Side-chain chemistry of a minibinder against a PaaI family thioesterase

An exposed β-sheet poses an awkward chemical problem: greasy side chains lie beside charged ones, and a partner that covers the first risks stripping water from the second. Here the sheet belongs to a PaaI family thioesterase from Pseudomonadota, and the partner is a helical minibinder of 87 residues. All structures and binding effects described here are computed, and none is measured.

Target sequence: MSSLEKPKTYFGLEIPYLDFLQLEPVLCADNRAITRIKIRDELRNSRGHIHGGAIMSILDFTLSAAGRASDPLGIGMATIDMHTTCLEPAITDLTVEARCIRRGSSIAFCEGEVLDTAGNIIAKATAAFKVLRIKPSA

Starting binder: SLQGGLTDEEAEFLRREAVEAAAEADASTGEADKARRVFGMGLRVVAKQPKNAKDVAEMVDYLVENHPELFEEYQRAINIVRRVARN

Predicted complex (target, then binder):
Amino acid sequence: MSSLEKPKTYFGLEIPYLDFLQLEPVLCADNRAITRIKIRDELRNSRGHIHGGAIMSILDFTLSAAGRASDPLGIGMATIDMHTTCLEPAITDLTVEARCIRRGSSIAFCEGEVLDTAGNIIAKATAAFKVLRIKPSA
Amino acid sequence: SLQGGLTDEEAEFLRREAVEAAAEADASTGEADKARRVFGMGLRVVAKQPKNAKDVAEMVDYLVENHPELFEEYQRAINIVRRVARN
């Protein structure tokens, strides 16, 4: 492991799986998050579309990022449940947009959508996350 | 039997209602359908983890205020969540 390069982070997190997907973190603020992913052969399923598992993975991350957007370094999210609906074939680069609908003391509820380059909704999801405090204790 | 103030029968009922709420929302992109999806998610959370009922009840109250048809359609489920949230 080279000490000459800093690892890529995703709104402050080191996530090797997202390195494999080459996810681009774009925005994490104001109870919202945006990410992007470029279509590549490594992401395609047998029909040539971006694999549903990749779509679910980037939705899971982006929704959780929206849930922790008010304090991205101090709040963590552990997925409790996520429901995804795939609406159209994913054949372009994708943008994921998510918002936190409500965050309680223990559970955050988020929703989001995947958009193609023409602005069509490719997939949507809702999720519940366990709210975790990620701080060195005083 | 009870799990955090929720009987096994009530937990199963909440899970079935969550499936129905999600299925009714699957073909749409409107704000009411998004609310129905989040509502169904909340019911699943309570069914599995009754200790989270207070957070879910607060979310449900928010959703019902903006989508009163949810109360009409899911009154028993909402009442169970509110009861468990009170202890």
């Amino acid at each position: 492991m080279s000490s000459l390069e800093k690892p890529k982070t995703y709104f402050g997190l080191e996530i090797p799986y997202l390195d494999f997907l080459q996810l681009e973190p774009v925005l994490c603020a104001d109870n919202r998050a945006i990410t992007r992913i470029k279509i590549r052969d490594e992401l395609r399923n047998s029909r040539g579309h971006i694999h549903g598992g990749a779509i679910m993975s980037i939705l899971d991350f982006t929704l959780s990022a929206a849930g922790r957007a008010s304090d991205p370094l101090g709040i963590g999210m552990a997925t409790i449940d996520m429901h995804t609906t795939c609406l159209e074939p994913a054949i372009t680069d994708l943008t994921v947009e998510a918002r936190c609908i409500r965050r309680g003391s223990s559970i955050a509820f988020c929703e989001g959508e995947v958009l193609d380059t023409a602005g069509n909704i490719i997939a949507k999801a809702t999720a519940a996350f366990k709210v975790l405090r990620i701080k060195p204790s005083a | 039997s009870l799990q955090g103030g929720l009987t096994d029968e009530e937990a199963e009922f909440l899970r079935r209602e969550a499936v129905e709420a999600a299925a009714e929302a699957d073909a749409s992109t409107g704000e009411a359908d998004k609310a129905r999806r989040v509502f169904g998610m909340g019911l699943r959370v309570v069914a599995k983890q009754p200790k989270n009922a207070k957070d879910v009840a607060e979310m449900v109250d928010y959703l019902v205020e903006n989508h009163p048809e949810l109360f009409e359609e899911y009154q028993r489920a909402i009442n169970i969540v509110r009861r468990v949230a009170r202890n």

Each round makes one mutation in the binder, working from the best design so far.

Round 1. Q: Should R44Y be considered a downgrade from the starting design? A: No, it is predicted to be a lateral move, and the start stays. With either arginine or tyrosine at this helix 2 position, the binder cannot be placed reliably on the target, so there are no contacts to compare.

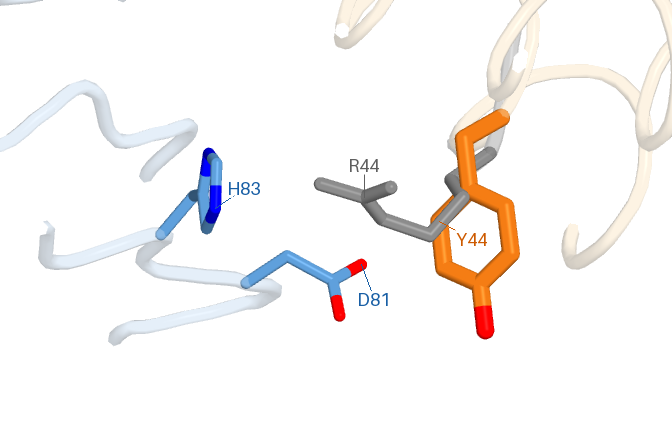
R44Y near target Asp81 and His83, with the old side chain gray, the new one orange and target residues blue. The close-ups each come from a single predicted structure, whose polar contacts are dashed; some don't hold up in repeat predictions, and the text doesn't count them.

Round 2. Q: Is N52K predicted to strengthen or weaken binding? A: To weaken it, so Asn52 stays. Lysine adds a positive charge to a binder loop, but neither version docks convincingly, and contacts cannot explain the loss.

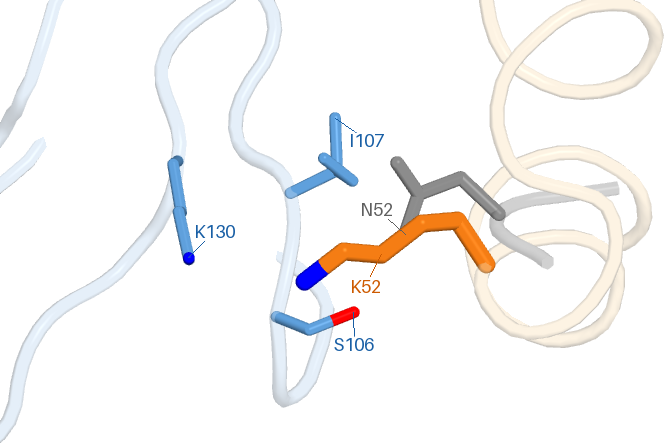
N52K with target Ser106, Ile107 and Lys130.

Round 3. Q: Is the binder expected to be worse after D33R? A: No, it is predicted to bind better, and D33R is carried forward. Reversing this charge on helix 2 gives the binder a well-defined position on the target. Yet Arg33 makes no consistent contact at this stage, so the cause is unclear.

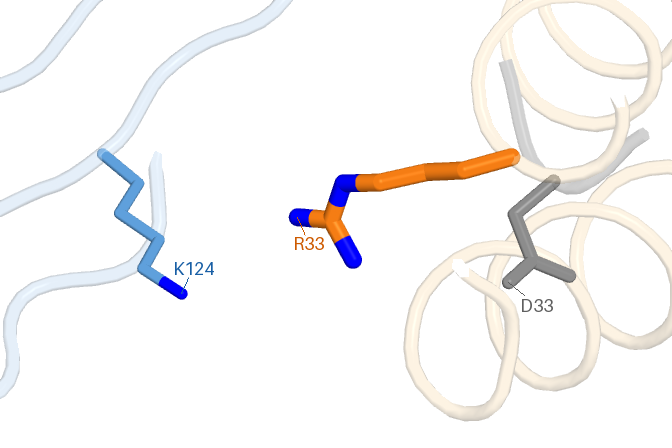
D33R near target Lys124, with the old binder laid onto the new pose.

Round 4. Q: Is N52D a mutation I would regret ordering? A: Not really; predicted binding is unchanged, and Asn52 stays. Both loop side chains rest against target Ile107, and a hydrogen bond to target Lys130 becomes a salt bridge. The cost of partly desolvating a charge may cancel the added attraction.

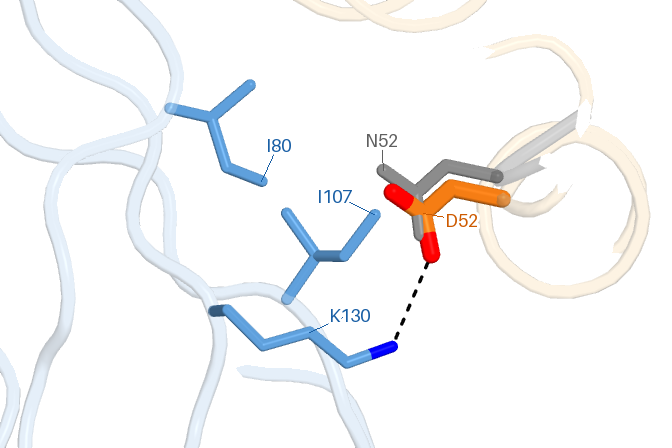
N52D with target Ile80, Ile107 and Lys130.

Round 5. Q: Does Q49M count as a downgrade from the best design so far? A: Yes, a large predicted downgrade, and it is dropped. The binder's loop residue Gln49 lies against target Ile80, whereas the methionine variant has no dependable placement. Methionine might seem a natural partner for isoleucine, but glutamine's polar amide probably supplies something it cannot.

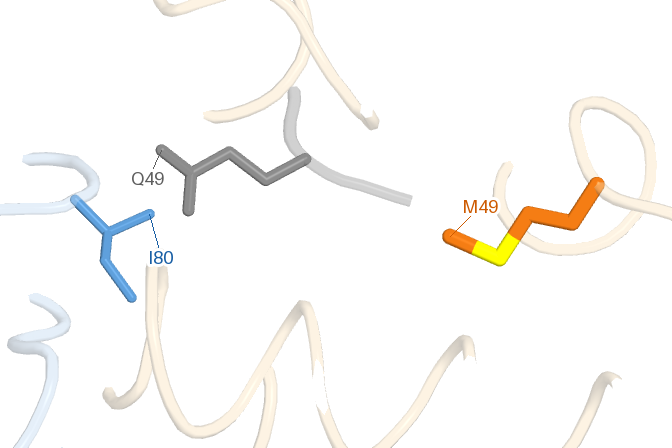
Q49M beside target Ile80, with the variant laid onto the earlier design's pose.

Round 6. Q: Does D55I strengthen or weaken computed binding? A: Neither; the prediction stays about the same, and Asp55 remains. On helix 3, aspartate hydrogen-bonds to target Ser106 and touches Ile107, while isoleucine packs against both. The added packing may offset the lost bond.

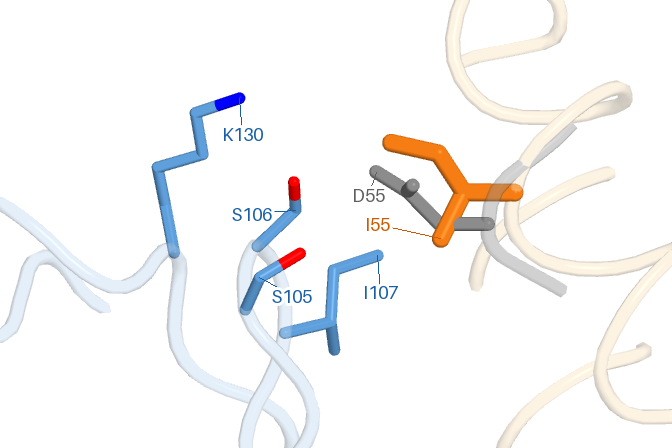
D55I with target Ser105, Ser106, Ile107 and Lys130.

Round 7. Q: Does K34D make a worse binder than the best design so far? A: No, modelled binding improves, and K34D is kept. Lys34 on helix 2 has no lasting partner, whereas Asp34 forms a salt bridge with target Arg99 and leans on Ile101. In this background, those gains may outweigh its closeness to the target's negative Glu111 and the loss of contact between binder Arg37 and target Thr126.

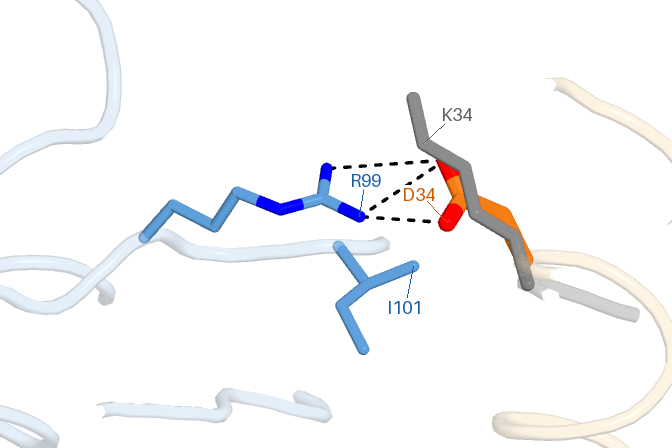
K34D with target Arg99 and Ile101.

Round 8. Q: Would I regret ordering R37P? A: Probably; predicted binding gets far worse, so Arg37 stays. Arginine lies against target Ile101, while proline meets target Thr126 in a shifted complex. Binder Arg33 loses the salt bridge it now has with target Glu111, and binder Asp34 parts from target Arg99 and Ile101. Proline lacks a backbone NH and likely distorts helix 2.

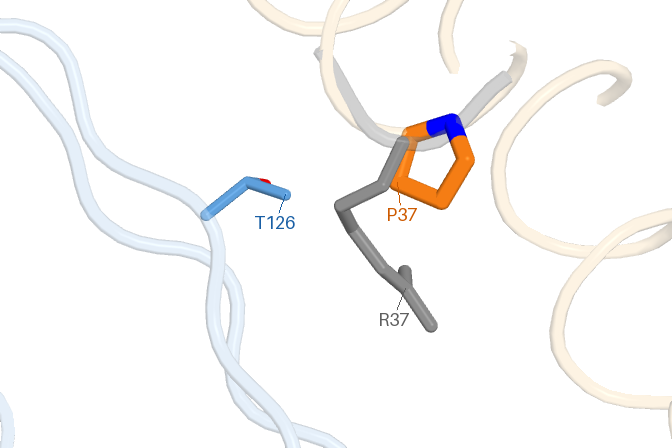
R37P near target Thr126, with the old binder laid onto the new pose.

Round 9. Q: Should we regard M41V as a step down? A: Yes, a large one in the prediction, and Met41 stays. From helix 2, methionine reaches target Phe109, Thr126 and Ala127; with valine, the binder's placement becomes uncertain. Short, β-branched valine probably cannot span this patch, and it also suits a helix less well.

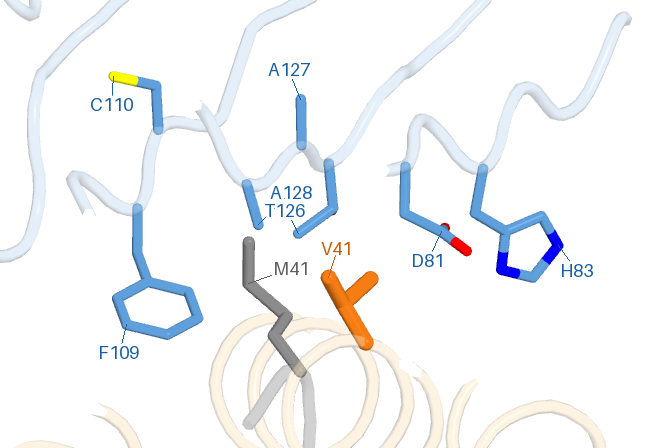
M41V among target residues including Phe109, Thr126 and Ala127.

Round 10. Q: Is R37I predicted to tighten or loosen binding? A: Neither, so Arg37 remains. Both side chains pack against target Ile101, suggesting that arginine's hydrocarbon stem matters more here than its charge. Elsewhere, binder Gln49 gains contact with target Ile80, while binder Arg44 stops packing against target Asp81.

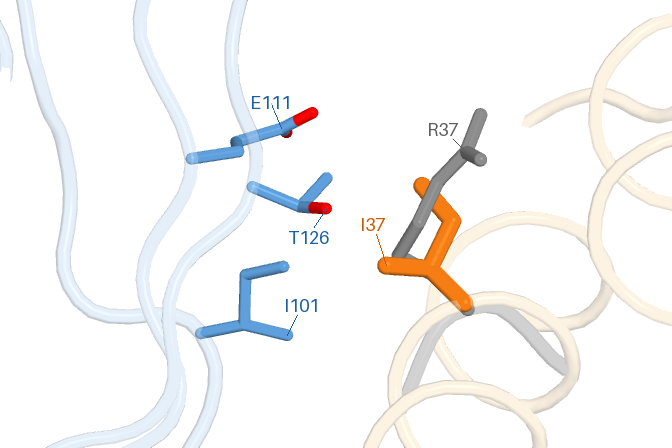
R37I with target Ile101, Glu111 and Thr126.

Round 11. Q: Is the binder worse off after M59D? A: No, it is predicted to bind better, and M59D is carried forward. Met59 on helix 3 touches target Phe109. Aspartate preserves that contact and adds packing and a salt bridge with target Arg102, while binder Glu58 gains a hydrogen bond to target Ser105. Pairing the arginine's charge is the likely benefit.

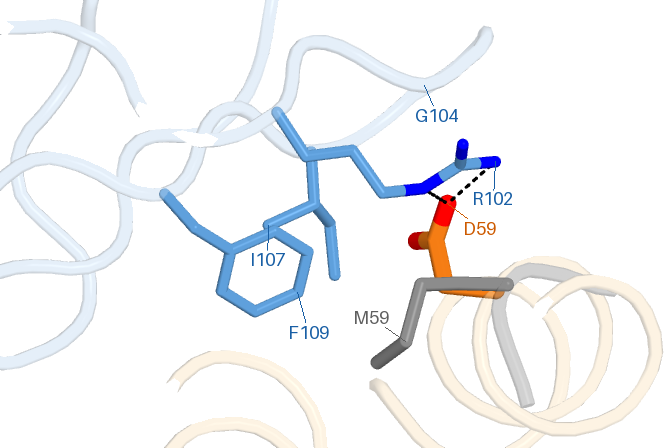
M59D with target Arg102, Gly104, Ile107 and Phe109.

Round 12. Q: Is N52F an order I would come to regret? A: No, it improves predicted binding and is kept. Asn52 now only grazes target Ile80, whereas phenylalanine settles against it. Covering that hydrophobic side chain with a ring seems worth more than the salt bridge lost between binder Lys48 and target Asp81.

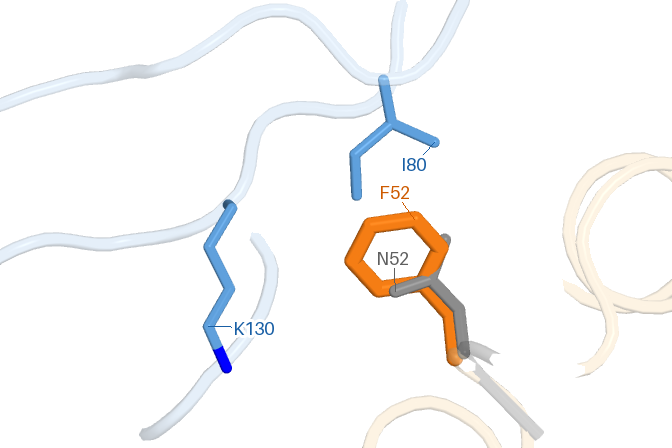
N52F with target Ile80 and Lys130.

Round 13. Q: Should R44Q be considered a downgrade? A: No, it is computed to be a sideways move, and Arg44 stays. Arginine forms a salt bridge with target Asp81, hydrogen-bonds to target His83 and Thr126, and lies against the histidine. Glutamine merely brushes Asp81 and His83. The contacts do not explain why giving up so much costs so little.

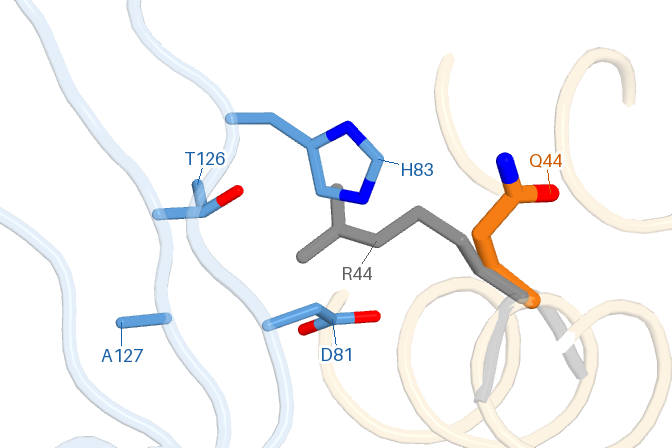
R44Q with target Asp81, His83, Thr126 and Ala127.

Round 14. Q: Is F52H expected to strengthen or weaken binding? A: Neither; predicted binding holds about level, and Phe52 remains. Histidine also rests on target Ile80, which suggests that a flat ring serves here even when it is more polar.

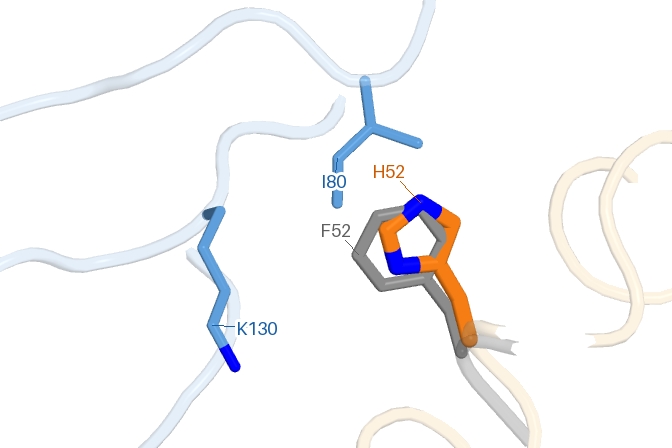
F52H with target Ile80 and Lys130.

Round 15. Q: Does E58D leave the binder worse than the best design so far? A: No, it is modelled to bind about as well, and Glu58 stays. Glutamate on helix 3 hydrogen-bonds to Ser105 in a target loop, which the shorter aspartate scarcely reaches. That bond appears to contribute little.

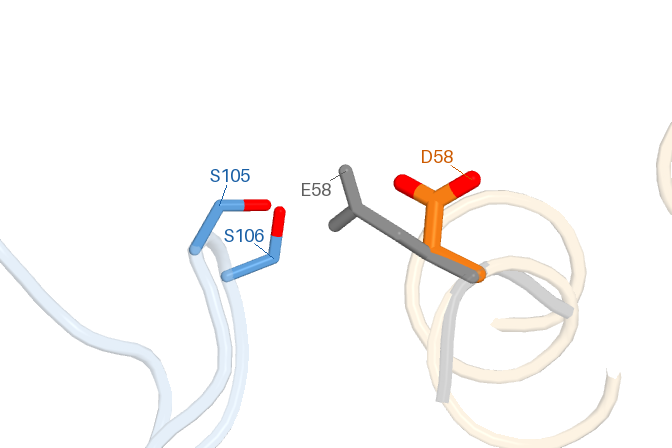
E58D with target Ser105 and Ser106.

Round 16. Q: Would I be sorry to have ordered D34K? A: Not really; predicted binding is essentially unchanged, and Asp34 stays. Lysine keeps the contact with target Ile101, giving up both the salt bridge to target Arg99 and the repulsion from Glu111. These may cancel, so aspartate's advantage in round 7 seems to depend on the rest of the interface.

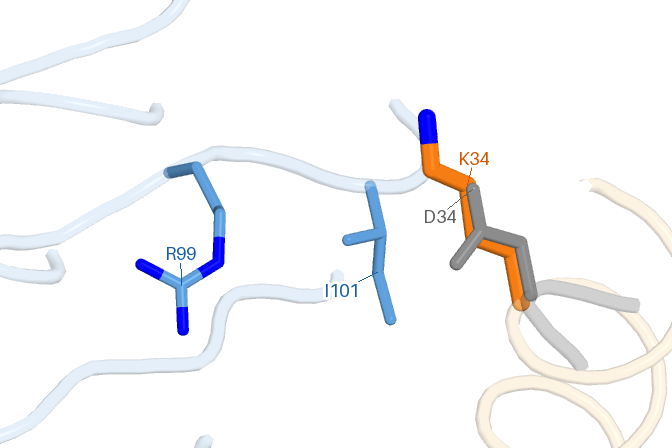
D34K with target Arg99 and Ile101.

Round 17. Q: Does F52R amount to a downgrade? A: Yes, a large predicted one, and Phe52 stays. The ring's contact with target Ile80 disappears, arginine sits near the target's positive Lys130, and binder Gln49 loses a hydrogen bond to the Ile80 backbone. Charge repulsion is a plausible cause, and would also fit the lysine of round 2.

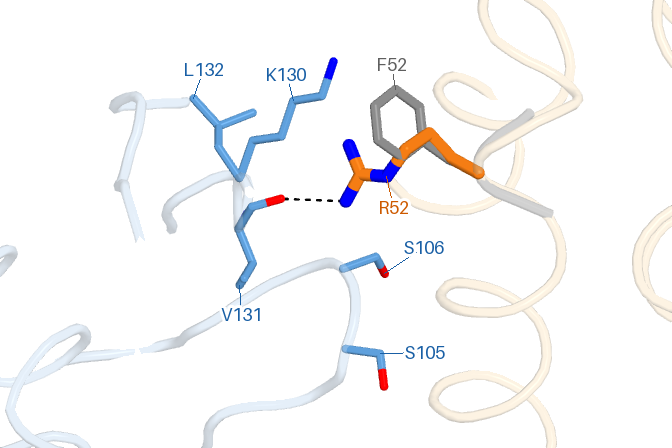
F52R near target residues including Ser106 and Lys130, with the old binder laid onto the new pose.

Round 18. Q: Is V45I predicted to strengthen or weaken binding? A: Neither, and Val45 remains. Both side chains reach target Ile80 from helix 2, and isoleucine also touches target Ala128. There seems to be room for the extra carbon, but little reward for it.

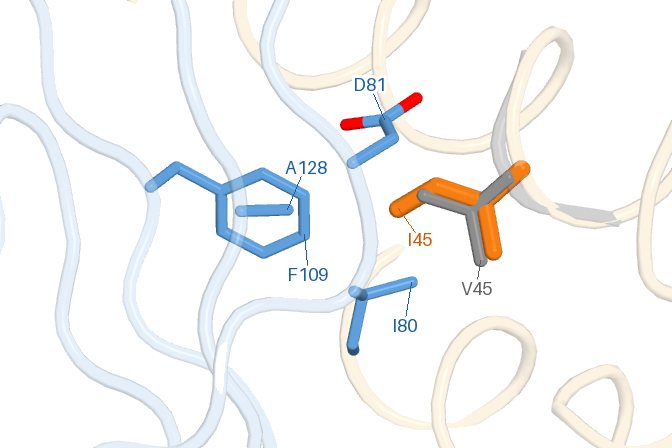
V45I with target Ile80, Asp81, Phe109 and Ala128.

The best design of the series is the one from round 12, carrying D33R/K34D/N52F/M59D. It is predicted to bind far better than the start, with a confidently modelled interface.

Final binder: SLQGGLTDEEAEFLRREAVEAAAEADASTGEARDARRVFGMGLRVVAKQPKFAKDVAEDVDYLVENHPELFEEYQRAINIVRRVARN

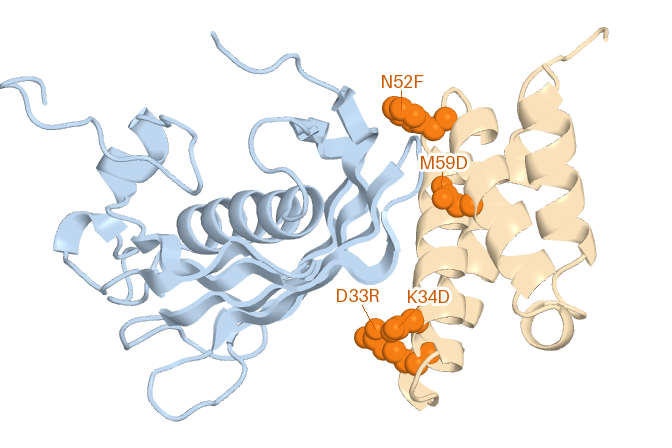
The whole final complex, with the target pale blue, the binder pale orange and side chains that differ from the start as orange spheres.

What does this target want from a binder? The predictions favor a nonpolar centre on helix 2: a long, flexible Met41 over target Phe109, Thr126 and Ala127, flanked by Val38 at target Ile101 and Phe109 and by valine or isoleucine at position 45. In the binder's loop, they favor Gln49, whose amide can bond to the backbone of target Ile80, and a ring at position 52, phenylalanine or histidine, against that same residue.

Around this centre, the predictions favor charges that match the target's, notably Asp59 facing target Arg102. Arg33 is also favored and ends up paired with target Glu111, though close to Arg99, while Asp34 helps in only one of the two backgrounds tried. Binder positions 37, 44, 55 and 58 each accept a substitution with little predicted change. The choices to avoid are a positive charge at 52 near target Lys130, proline at 37 within helix 2, a short branched side chain at 41, and methionine in place of the amide at 49.